An exposed phenylalanine on a strand of Protein RibT marked the site studied here, a hydrophobic patch bordered by charged side chains. The binder was an antibody Fv. Nothing was tested at the bench: all structures and effects on binding were predictions.

Target: MLIRYKKSYEKIAMGLLSFVPSEKEIKVLLQTIRKYEEDEKWQLFLWKNGDDIIGVVGIHFKNDHEAEIEHISVNPSYRAQGVGRAIILALGTALGEDVRVVPSAAIKSYFENCFREEEKETKD

Starting binder: VH: QVQLQQSGAELSKPGASVKMSCKASGYTFTLHYMHWIKQRPGQGLEWIGYIFPGLGIIEYNQNFKDKATLTADKSSSTAYMELSSLTSEDSAVYYCAREFKNLLYWGQGTTLTVSS VL: DIQLTQSPSSLAVSAGDNVTMSCKSSQSLLSDYTKRNMLAWYQQKPGQSPKLLIYWASNRESGVPDRFTGSGSGTDFTLTISRVQVEDLAIYYCHQLYDPPTFGGGTKLEIK

Predicted complex (target, then binder):
Amino acid sequence: MLIRYKKSYEKIAMGLLSFVPSEKEIKVLLQTIRKYEEDEKWQLFLWKNGDDIIGVVGIHFKNDHEAEIEHISVNPSYRAQGVGRAIILALGTALGEDVRVVPSAAIKSYFENCFREEEKETKD
Amino acid sequence: QVQLQQSGAELSKPGASVKMSCKASGYTFTLHYMHWIKQRPGQGLEWIGYIFPGLGIIEYNQNFKDKATLTADKSSSTAYMELSSLTSEDSAVYYCAREFKNLLYWGQGTTLTVSS
Amino acid sequence: DIQLTQSPSSLAVSAGDNVTMSCKSSQSLLSDYTKRNMLAWYQQKPGQSPKLLIYWASNRESGVPDRFTGSGSGTDFTLTISRVQVEDLAIYYCHQLYDPPTFGGGTKLEIK
């Protein structure tokens, strides 16, 4: 299930974000987490599976009607189980019908693969 | 402009229940935690719990888990708190507060008086 | 749960005085990675709801006069009000921003 990032999850959130290619350097990763903490237009969520936090998704509100996915990652041990698709669908539910969820350029390929008809895969 | 408009003062009897409301405007209601805080004179501020309205995720202070029930209506951007089995110890001002950057931004409060 | 202890519980001063109040945490509030002190100060004037003054220990919220200064780190935090004015009559609360959220007992400031 989707939960909102809280400071208590700082370590696991940074660990999951570090799987995103742009976030491999610690200085960049710290800047990213600070952006999600400081700017209301940037929001970070975690995916909880039982007691485990296994995914992360970050969005940027382009305007009142459009949220762009800037970061998404699934714990490697849980890939190819439809978790990425579940995260994106849950975002849509939480945001409601008035806000469209779209991928950023860096996420576009991942986003399209989450909705392939015959396979439920999650890719970095 | 962010605003939290709470329901009016309540006068109740011991053993009854009361439901108070907090109507939100000026931000995306579904994406921010809504907290509830109790303040009795001389007792300071006491956190009751929060709700994440977009997904109905709720967390309670263990002291309130059998006292308070938090709900939200996404279509009206309104959070609710119901207090059950009222006693004189429940007489207080109750605040809703929306969270932004882990910080609280408060409504005007609802005064509850429980009298025998 | 993280306990916050404020002192003094009350004080009375003349307008123009400087005042200092303390908030002590049972655990460090300094975050491990971003190195942010997860503490805020709120002002509650008579008959009003709490209003944010200071966040992350030392940052002033928009519209807060610069005579309000937050300082400290880890477990020990201070709110200082220079040249206290009559409108500063309030109860001041510290609040820690981890889960579950908790509050200090408050410091009541009175103006003679």
């Amino acid at each position: 299930m989707l939960i909102r990032y809280k400071k208590s999850y700082e370590k696991i959130a940074m660990g999951l974000l570090s799987f995103v290619p742009s976030e491999k350097e610690i200085k960049v990763l710290l800047q990213t987490i600070r952006k999600y903490e400081e700017d209301e237009k940037w929001q970070l969520f975690l995916w909880k599976n039982g007691d485990d936090i296994i995914g992360v998704v970050g969005i940027h509100f382009k305007n009142d009607h459009e949220a762009e996915i800037e970061h998404i990652s699934v714990n490697p041990s849980y890939r190819a189980q439809g978790v990425g698709r579940a995260i994106i669908l849950a975002l849509g539910t939480a945001l409601g019908e008035d806000v469209r969820v779209v991928p950023s350029a860096a996420i576009k390929s991942y986003f399209e693969n989450c909705f392939r008809e015959e396979e439920k895969e999650t890719k970095d | 402009q962010v605003q939290l408009q709470q329901s009016g003062a309540e006068l109740s009897k011991p053993g009854a229940s009361v439901k108070m409301s907090c109507k939100a405007s000026g931000y995306t209601f579904t994406l921010h935690y809504m907290h509830w805080i109790k303040q009795r004179p001389g007792q300071g501020l006491e956190w009751i719990g929060y709700i994440f309205p977009g997904l109905g995720i709720i967390e309670y202070n263990q002291n309130f888990k059998d006292k308070a029930t938090l709900t939200a209506d996404k279509s009206s951007s309104t959070a609710y708190m119901e207090l059950s089995s009222l006693t004189s110890e429940d007489s207080a001002v109750y605040y809703c507060a929306r969270e932004f950057k882990n910080l609280l931004y408060w409504g005007q409060g609802t005064t509850l008086t429980v009298s025998s | 749960d993280i306990q916050l202890t404020q002192s003094p519980s009350s004080l009375a001063v003349s307008a123009g005085d400087n005042v200092t109040m303390s908030c002590k945490s049972s655990q460090s509030l300094l975050s491990d990675y971003t190195k942010r002190n997860m503490l805020a100060w709120y002002q509650q004037k008579p008959g009003q709801s709490p209003k944010l003054l200071i966040y992350w220990a030392s940052n002033r919220e928009s519209g807060v006069p610069d005579r309000f200064t937050g300082s400290g780190s880890g477990t020990d935090f201070t709110l200082t009000i220079s040249r206290v004015q009559v409108e500063d009559l309030a109860i001041y609360y510290c609040h820690q921003l981890y889960d579950p959220p908790t509050f200090g007992g408050g410091t009541k400031l009175e103006i003679k």

Heavy- and light-chain residues carry the prefixes H: and L: and are numbered sequentially along each chain; unprefixed residues are the target's. Each step modified the template, the best design so far.

Step 1 made H:Phe100→Asp + L:Asp99→Glu in the CDR3 loops. The phenylalanine had rested on Glu40, and the aspartate had formed a salt bridge with Lys6. Computed binding was far weaker. No reliable pose emerged, but a carboxylate beside Glu40 may have been repelled.

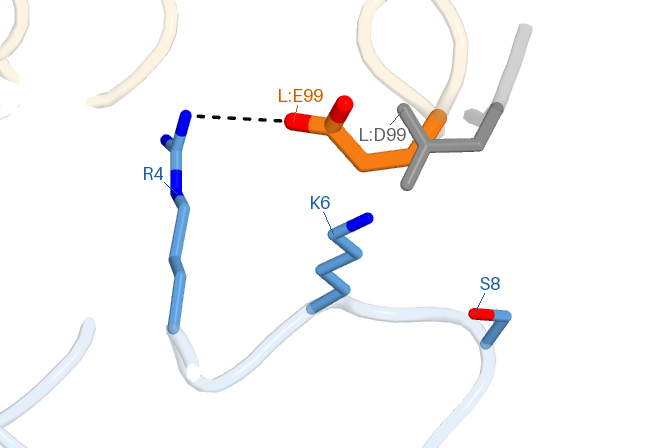
L:Asp99→Glu near Arg4, Lys6 and Ser8, with the old side chain gray, the new one orange and target residues blue. Here and below, any dashes link polar atoms that lie close in one sampled model; the description keeps to bonds found in a majority of the models.

Step 2 made H:Arg98→Pro + L:Thr34→Asn. The arginine had paired with Glu40, and the threonine, in CDR-L1, had hydrogen-bonded to Lys7, Glu10 and Arg34. With these changes, predicted binding fell sharply. The pose was again uncertain; proline removed a charge and might have distorted CDR-H3.

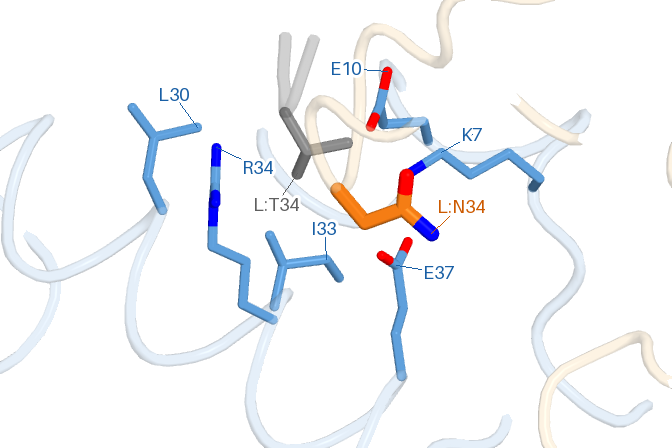
L:Thr34→Asn, overlaid on the template's pose, near Lys7, Glu10 and Arg34.

Step 3 made H:Thr30→Trp + H:His32→Tyr in CDR-H1. The threonine had hydrogen-bonded to the Ala94 backbone, while the histidine had only grazed Arg4, Glu40 and Gln43. The variant was expected to associate less readily. Tyrosine bonded to Glu40 and Gln43, but tryptophan found little contact and H:Leu31 left Ala94 and Leu95, suggesting crowding.

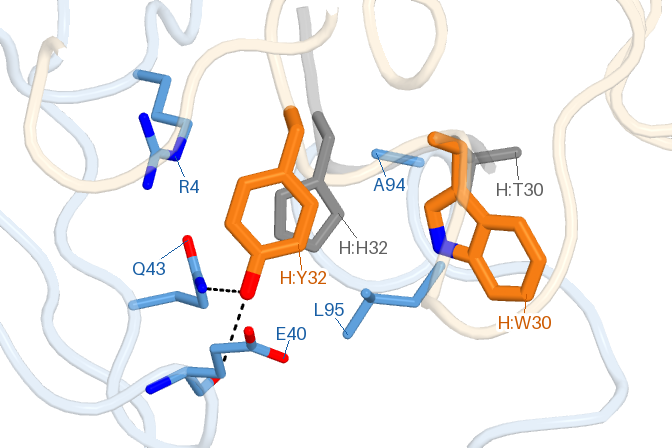
H:Thr30→Trp + H:His32→Tyr with Glu40, Gln43, Ala94 and Leu95.

Step 4 made H:Tyr33→Gln + H:Leu55→Phe. The tyrosine had touched Arg4 and Lys6, and the leucine, in CDR-H2, Leu2 and Ala94. This pair was predicted to bind better and became the template. The pose shifted, with glutamine hydrogen-bonding to Arg4 and phenylalanine covering Gln43, Phe45, Ile59, Phe61, Ala94 and Leu95. The ring probably filled the hydrophobic patch more completely.

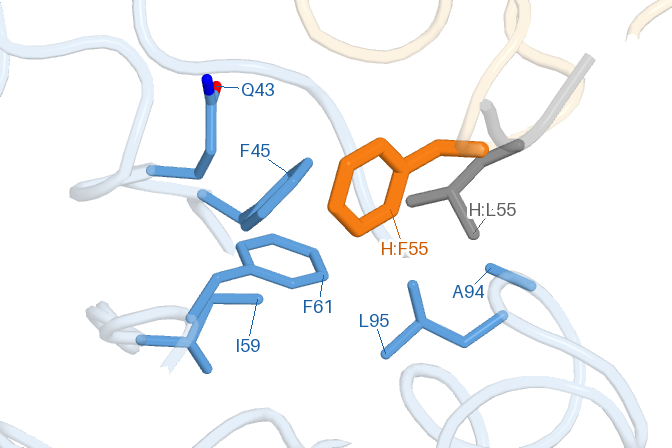
H:Leu55→Phe, with the old binder overlaid on the new pose, near Phe45, Ile59 and Phe61.

Step 5 made H:Leu31→Met + H:Phe52→Gln. The leucine had contacted Glu40, Gln43 and Phe61, and the phenylalanine Arg4, Gln43 and Phe45. The model gave much weaker binding. In a shifted pose, methionine moved onto Phe45, Ala94 and Leu95, while glutamine held no steady contact. Losing the aromatic cover over Arg4 and Phe45 was plausibly costly.

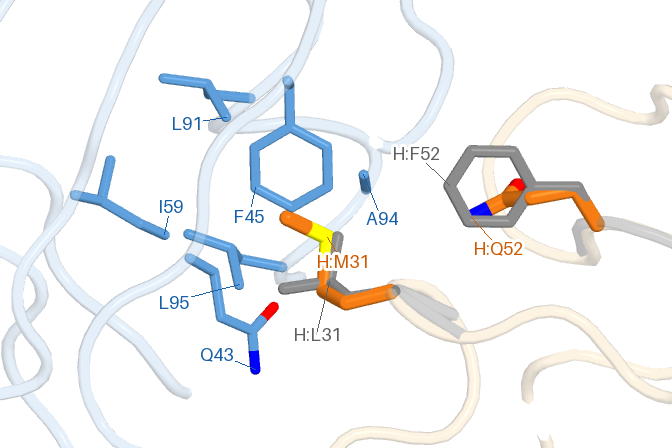
H:Leu31→Met + H:Phe52→Gln, with the old binder overlaid on the new pose, near Gln43, Phe45 and Leu95.

Step 6 made H:His32→Ser + L:Tyr98→Phe. The histidine had been bonded to Glu40, and the CDR-L3 tyrosine had lain against Lys7. Predicted binding rose, and both changes were carried forward. Phenylalanine stayed on Lys7. Serine hardly reached Glu40, but H:Arg98 regained its salt bridge there, perhaps because the smaller residue left room.

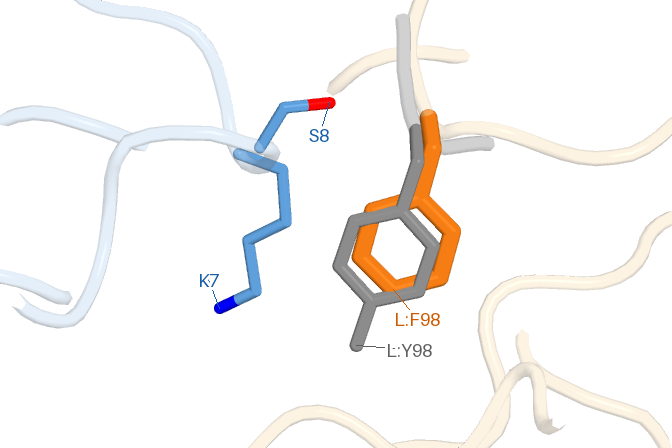
L:Tyr98→Phe beside Lys7 and Ser8.

Step 7 made H:Thr30→Lys + H:Gln33→Tyr. The threonine had no lasting contact, whereas the glutamine had bonded to Arg4. Modelled association was far poorer. Lysine only brushed Asp64 and Val99, and tyrosine lay on Arg4 without the hydrogen bond, a loss that hardly explained so large a drop.

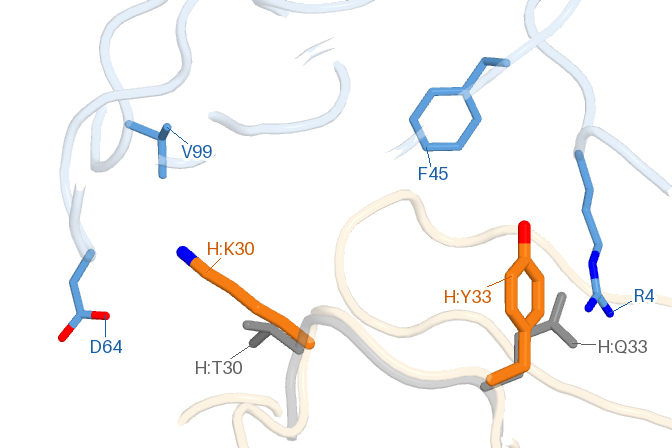
H:Thr30→Lys + H:Gln33→Tyr with Arg4, Asp64 and Val99.

Step 8 made H:Gln33→Tyr + H:Phe55→Leu, restoring the starting residues that faced Arg4 and the hydrophobic patch. Against the template, predicted binding was worse. Tyrosine again lacked the bond to Arg4. Leucine reached Phe45, Leu91, Ala94 and Leu95 but missed Ile59 and Phe61, consistent with an underfilled patch.

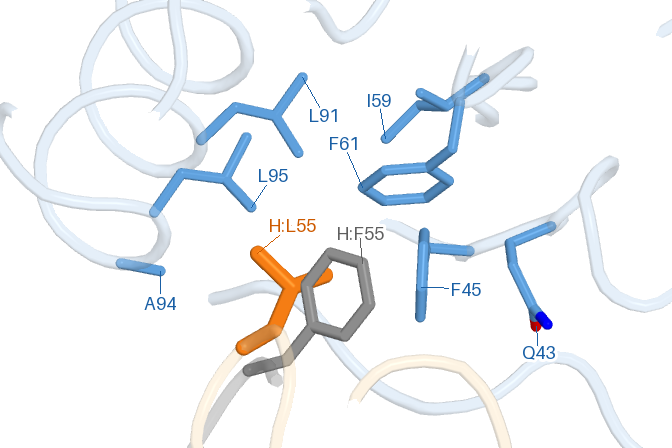
H:Phe55→Leu with Phe45, Ile59, Phe61 and Leu91.

Step 9 made H:Tyr50→Asp + L:Thr34→Gln. The tyrosine, in CDR-H2, had leaned on Lys6, and the threonine had bonded to Lys7 and Glu10. Computed binding was essentially unaltered, and the template stood. Aspartate found no partner, while glutamine bonded to Glu10, Arg34 and Glu37. Either the effects cancelled or neither mattered much.

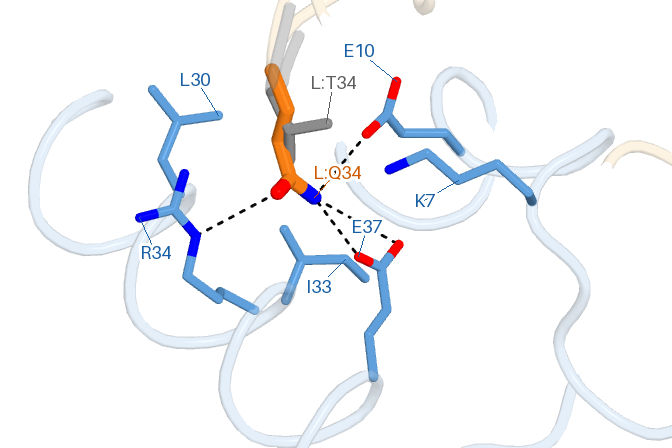
L:Thr34→Gln with Glu10, Arg34 and Glu37.

Step 10 made H:Phe52→Tyr + L:Tyr33→Arg. The phenylalanine had covered Arg4, Gln43 and Phe45, and the CDR-L1 tyrosine Glu10, Lys11 and Met14. These changes sent predicted binding steeply down. The new tyrosine kept similar partners and bonded to Gln43. Arginine lost Lys11 and a backbone bond to Glu10, and probably suited this helical surface less than a neutral ring.

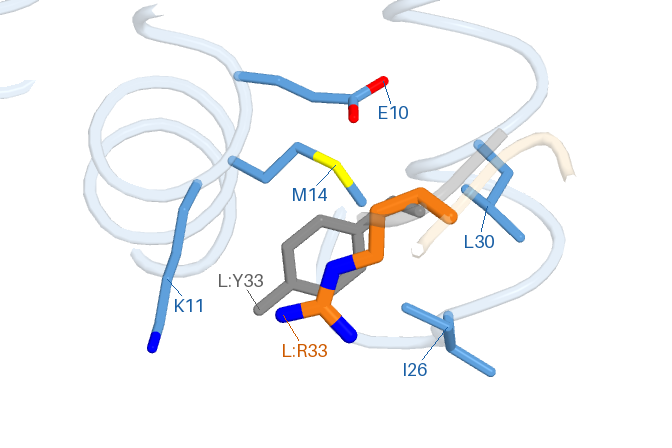
L:Tyr33→Arg with Glu10, Lys11 and Met14.

Step 11 made H:Leu31→Thr + L:Phe98→Tyr. The leucine had packed against Glu40 and Phe61, and the phenylalanine against Lys7. The variant was expected to associate much less readily. No dependable pose was found. Since earlier templates had accommodated L:Tyr98, the short, polar threonine was the likelier cause.

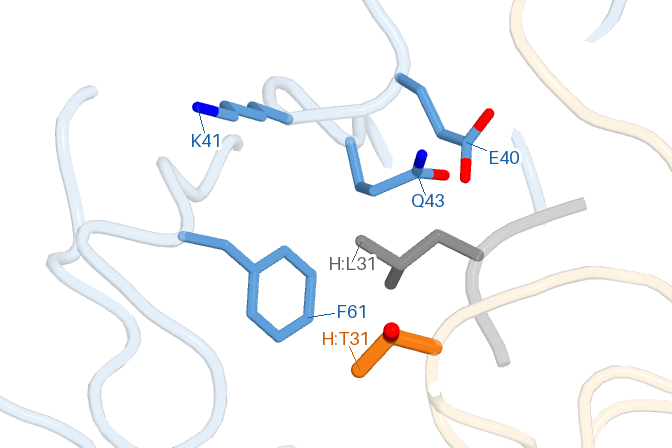
H:Leu31→Thr near Glu40, Gln43 and Phe61.

Step 12 made L:Thr34→Ser + L:Pro100→Asn. The threonine had bonded to Lys7 and Glu10, while the CDR-L3 proline had no steady partner. Predicted binding was better, and this became the template. Serine made only glancing contact, but asparagine hydrogen-bonded to Arg4, and H:Tyr50 settled against the same arginine. Fuller engagement of Arg4 may have supplied the gain.

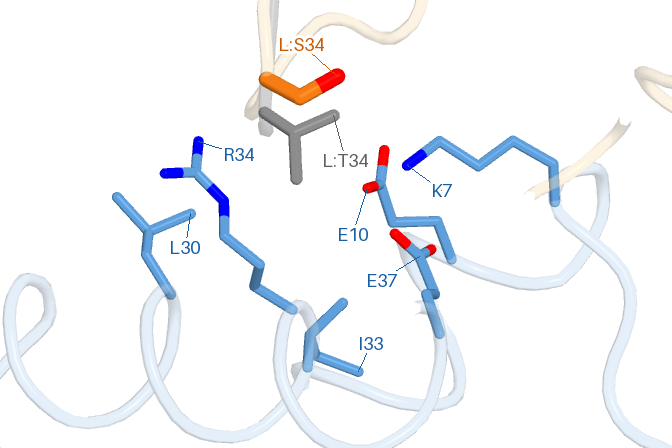
L:Thr34→Ser near Lys7, Glu10 and Arg34.

Step 13 made H:Gly54→Trp + H:Phe55→Met. The glycine had skimmed Ala94 and Leu95, beside the phenylalanine spanning the patch. Calculated binding was far weaker. Tryptophan reached Phe61, Asp64, Leu95 and Val99, but methionine missed Gln43, Ile59 and Phe61, and H:Glu99 lost a salt bridge to Arg4. Bulk next door apparently could not replace the ring.

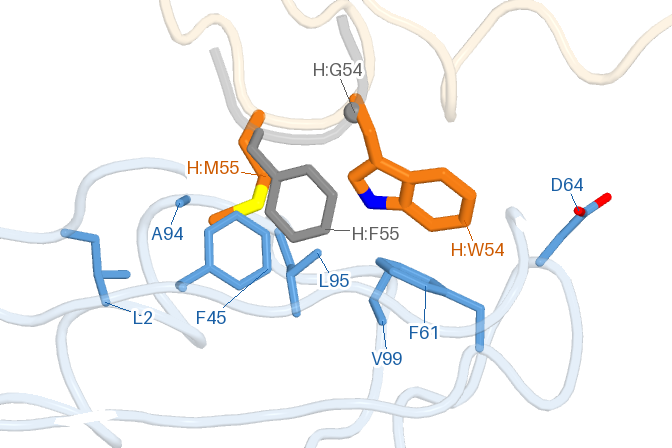
H:Gly54→Trp + H:Phe55→Met with Phe45, Phe61, Leu95 and Val99.

Step 14 made H:Phe55→Tyr + L:Phe98→Leu, replacing the rings on the hydrophobic patch and on Lys7 and Ser8. Predicted binding stayed about level, so the template was retained. Tyrosine preserved the packing and bonded to Gln43, while leucine held Lys7 and Ser8, partly through its backbone. Both seemed adequate substitutes.

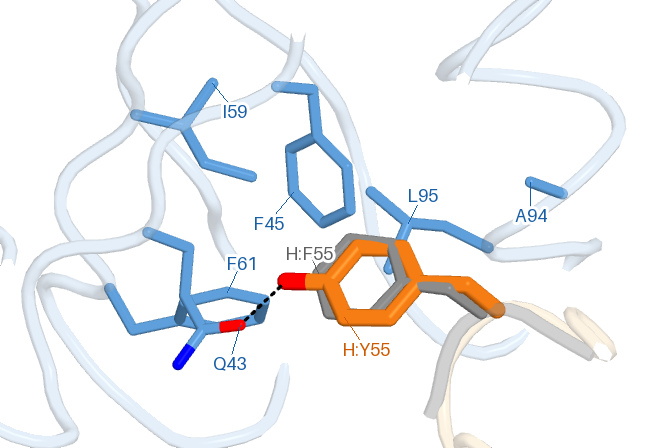
H:Phe55→Tyr with Gln43, Phe45 and Phe61.

Step 15 made H:Tyr27→Ser + H:Phe55→Val. The CDR-H1 tyrosine had scarcely met Glu40, while the phenylalanine had spanned the patch. Modelled association was poorer than the template's. Serine made no stable contact, and valine reached only Phe45, probably being too short to cover the rest.

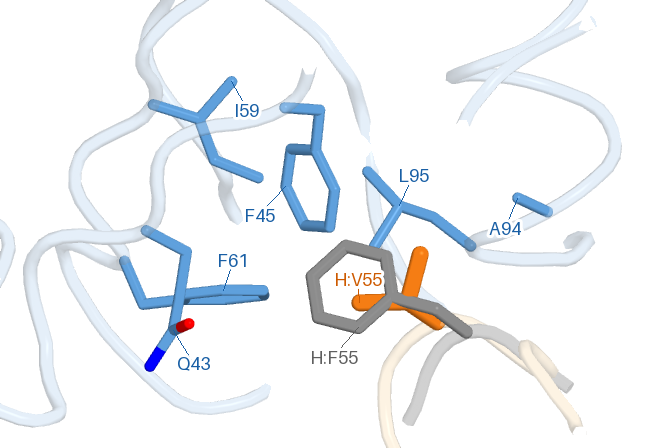
H:Phe55→Val with Phe45, Ile59 and Phe61.

The best design came from step 12 and carried H:His32→Ser + H:Tyr33→Gln + H:Leu55→Phe + L:Thr34→Ser + L:Tyr98→Phe + L:Pro100→Asn. It was predicted to bind far better than the start, with a confidently modelled interface.

Final binder: VH: QVQLQQSGAELSKPGASVKMSCKASGYTFTLSQMHWIKQRPGQGLEWIGYIFPGFGIIEYNQNFKDKATLTADKSSSTAYMELSSLTSEDSAVYYCAREFKNLLYWGQGTTLTVSS VL: DIQLTQSPSSLAVSAGDNVTMSCKSSQSLLSDYSKRNMLAWYQQKPGQSPKLLIYWASNRESGVPDRFTGSGSGTDFTLTISRVQVEDLAIYYCHQLFDNPTFGGGTKLEIK

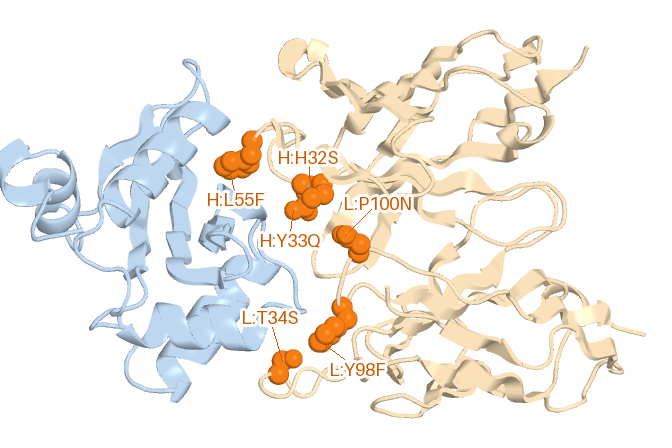
The final complex, with the target pale blue, the binder pale orange and the changed side chains as orange spheres.

Because changes came in pairs, preferences at single positions remained inferences. The predictions favored an aromatic ring, phenylalanine or tyrosine, at H:55 over Phe45, Ile59, Phe61, Ala94 and Leu95, supported by H:Leu31 and H:Phe52. Around Arg4 they favored the neutral amides H:Gln33 and L:Asn100. The charged border was met by H:Arg98 and H:Phe100 at Glu40 and by L:Asp99 at Lys6. L:Tyr33 covered Glu10, Lys11 and Met14, and a nonpolar residue at L:98 suited Lys7, while serine sufficed at H:32 and L:34. The predictions disfavored designs with aliphatic side chains at H:55, large residues at H:30 or H:54, replacements for H:Leu31 or H:Phe52, arginine at L:33, or an acid facing Glu40.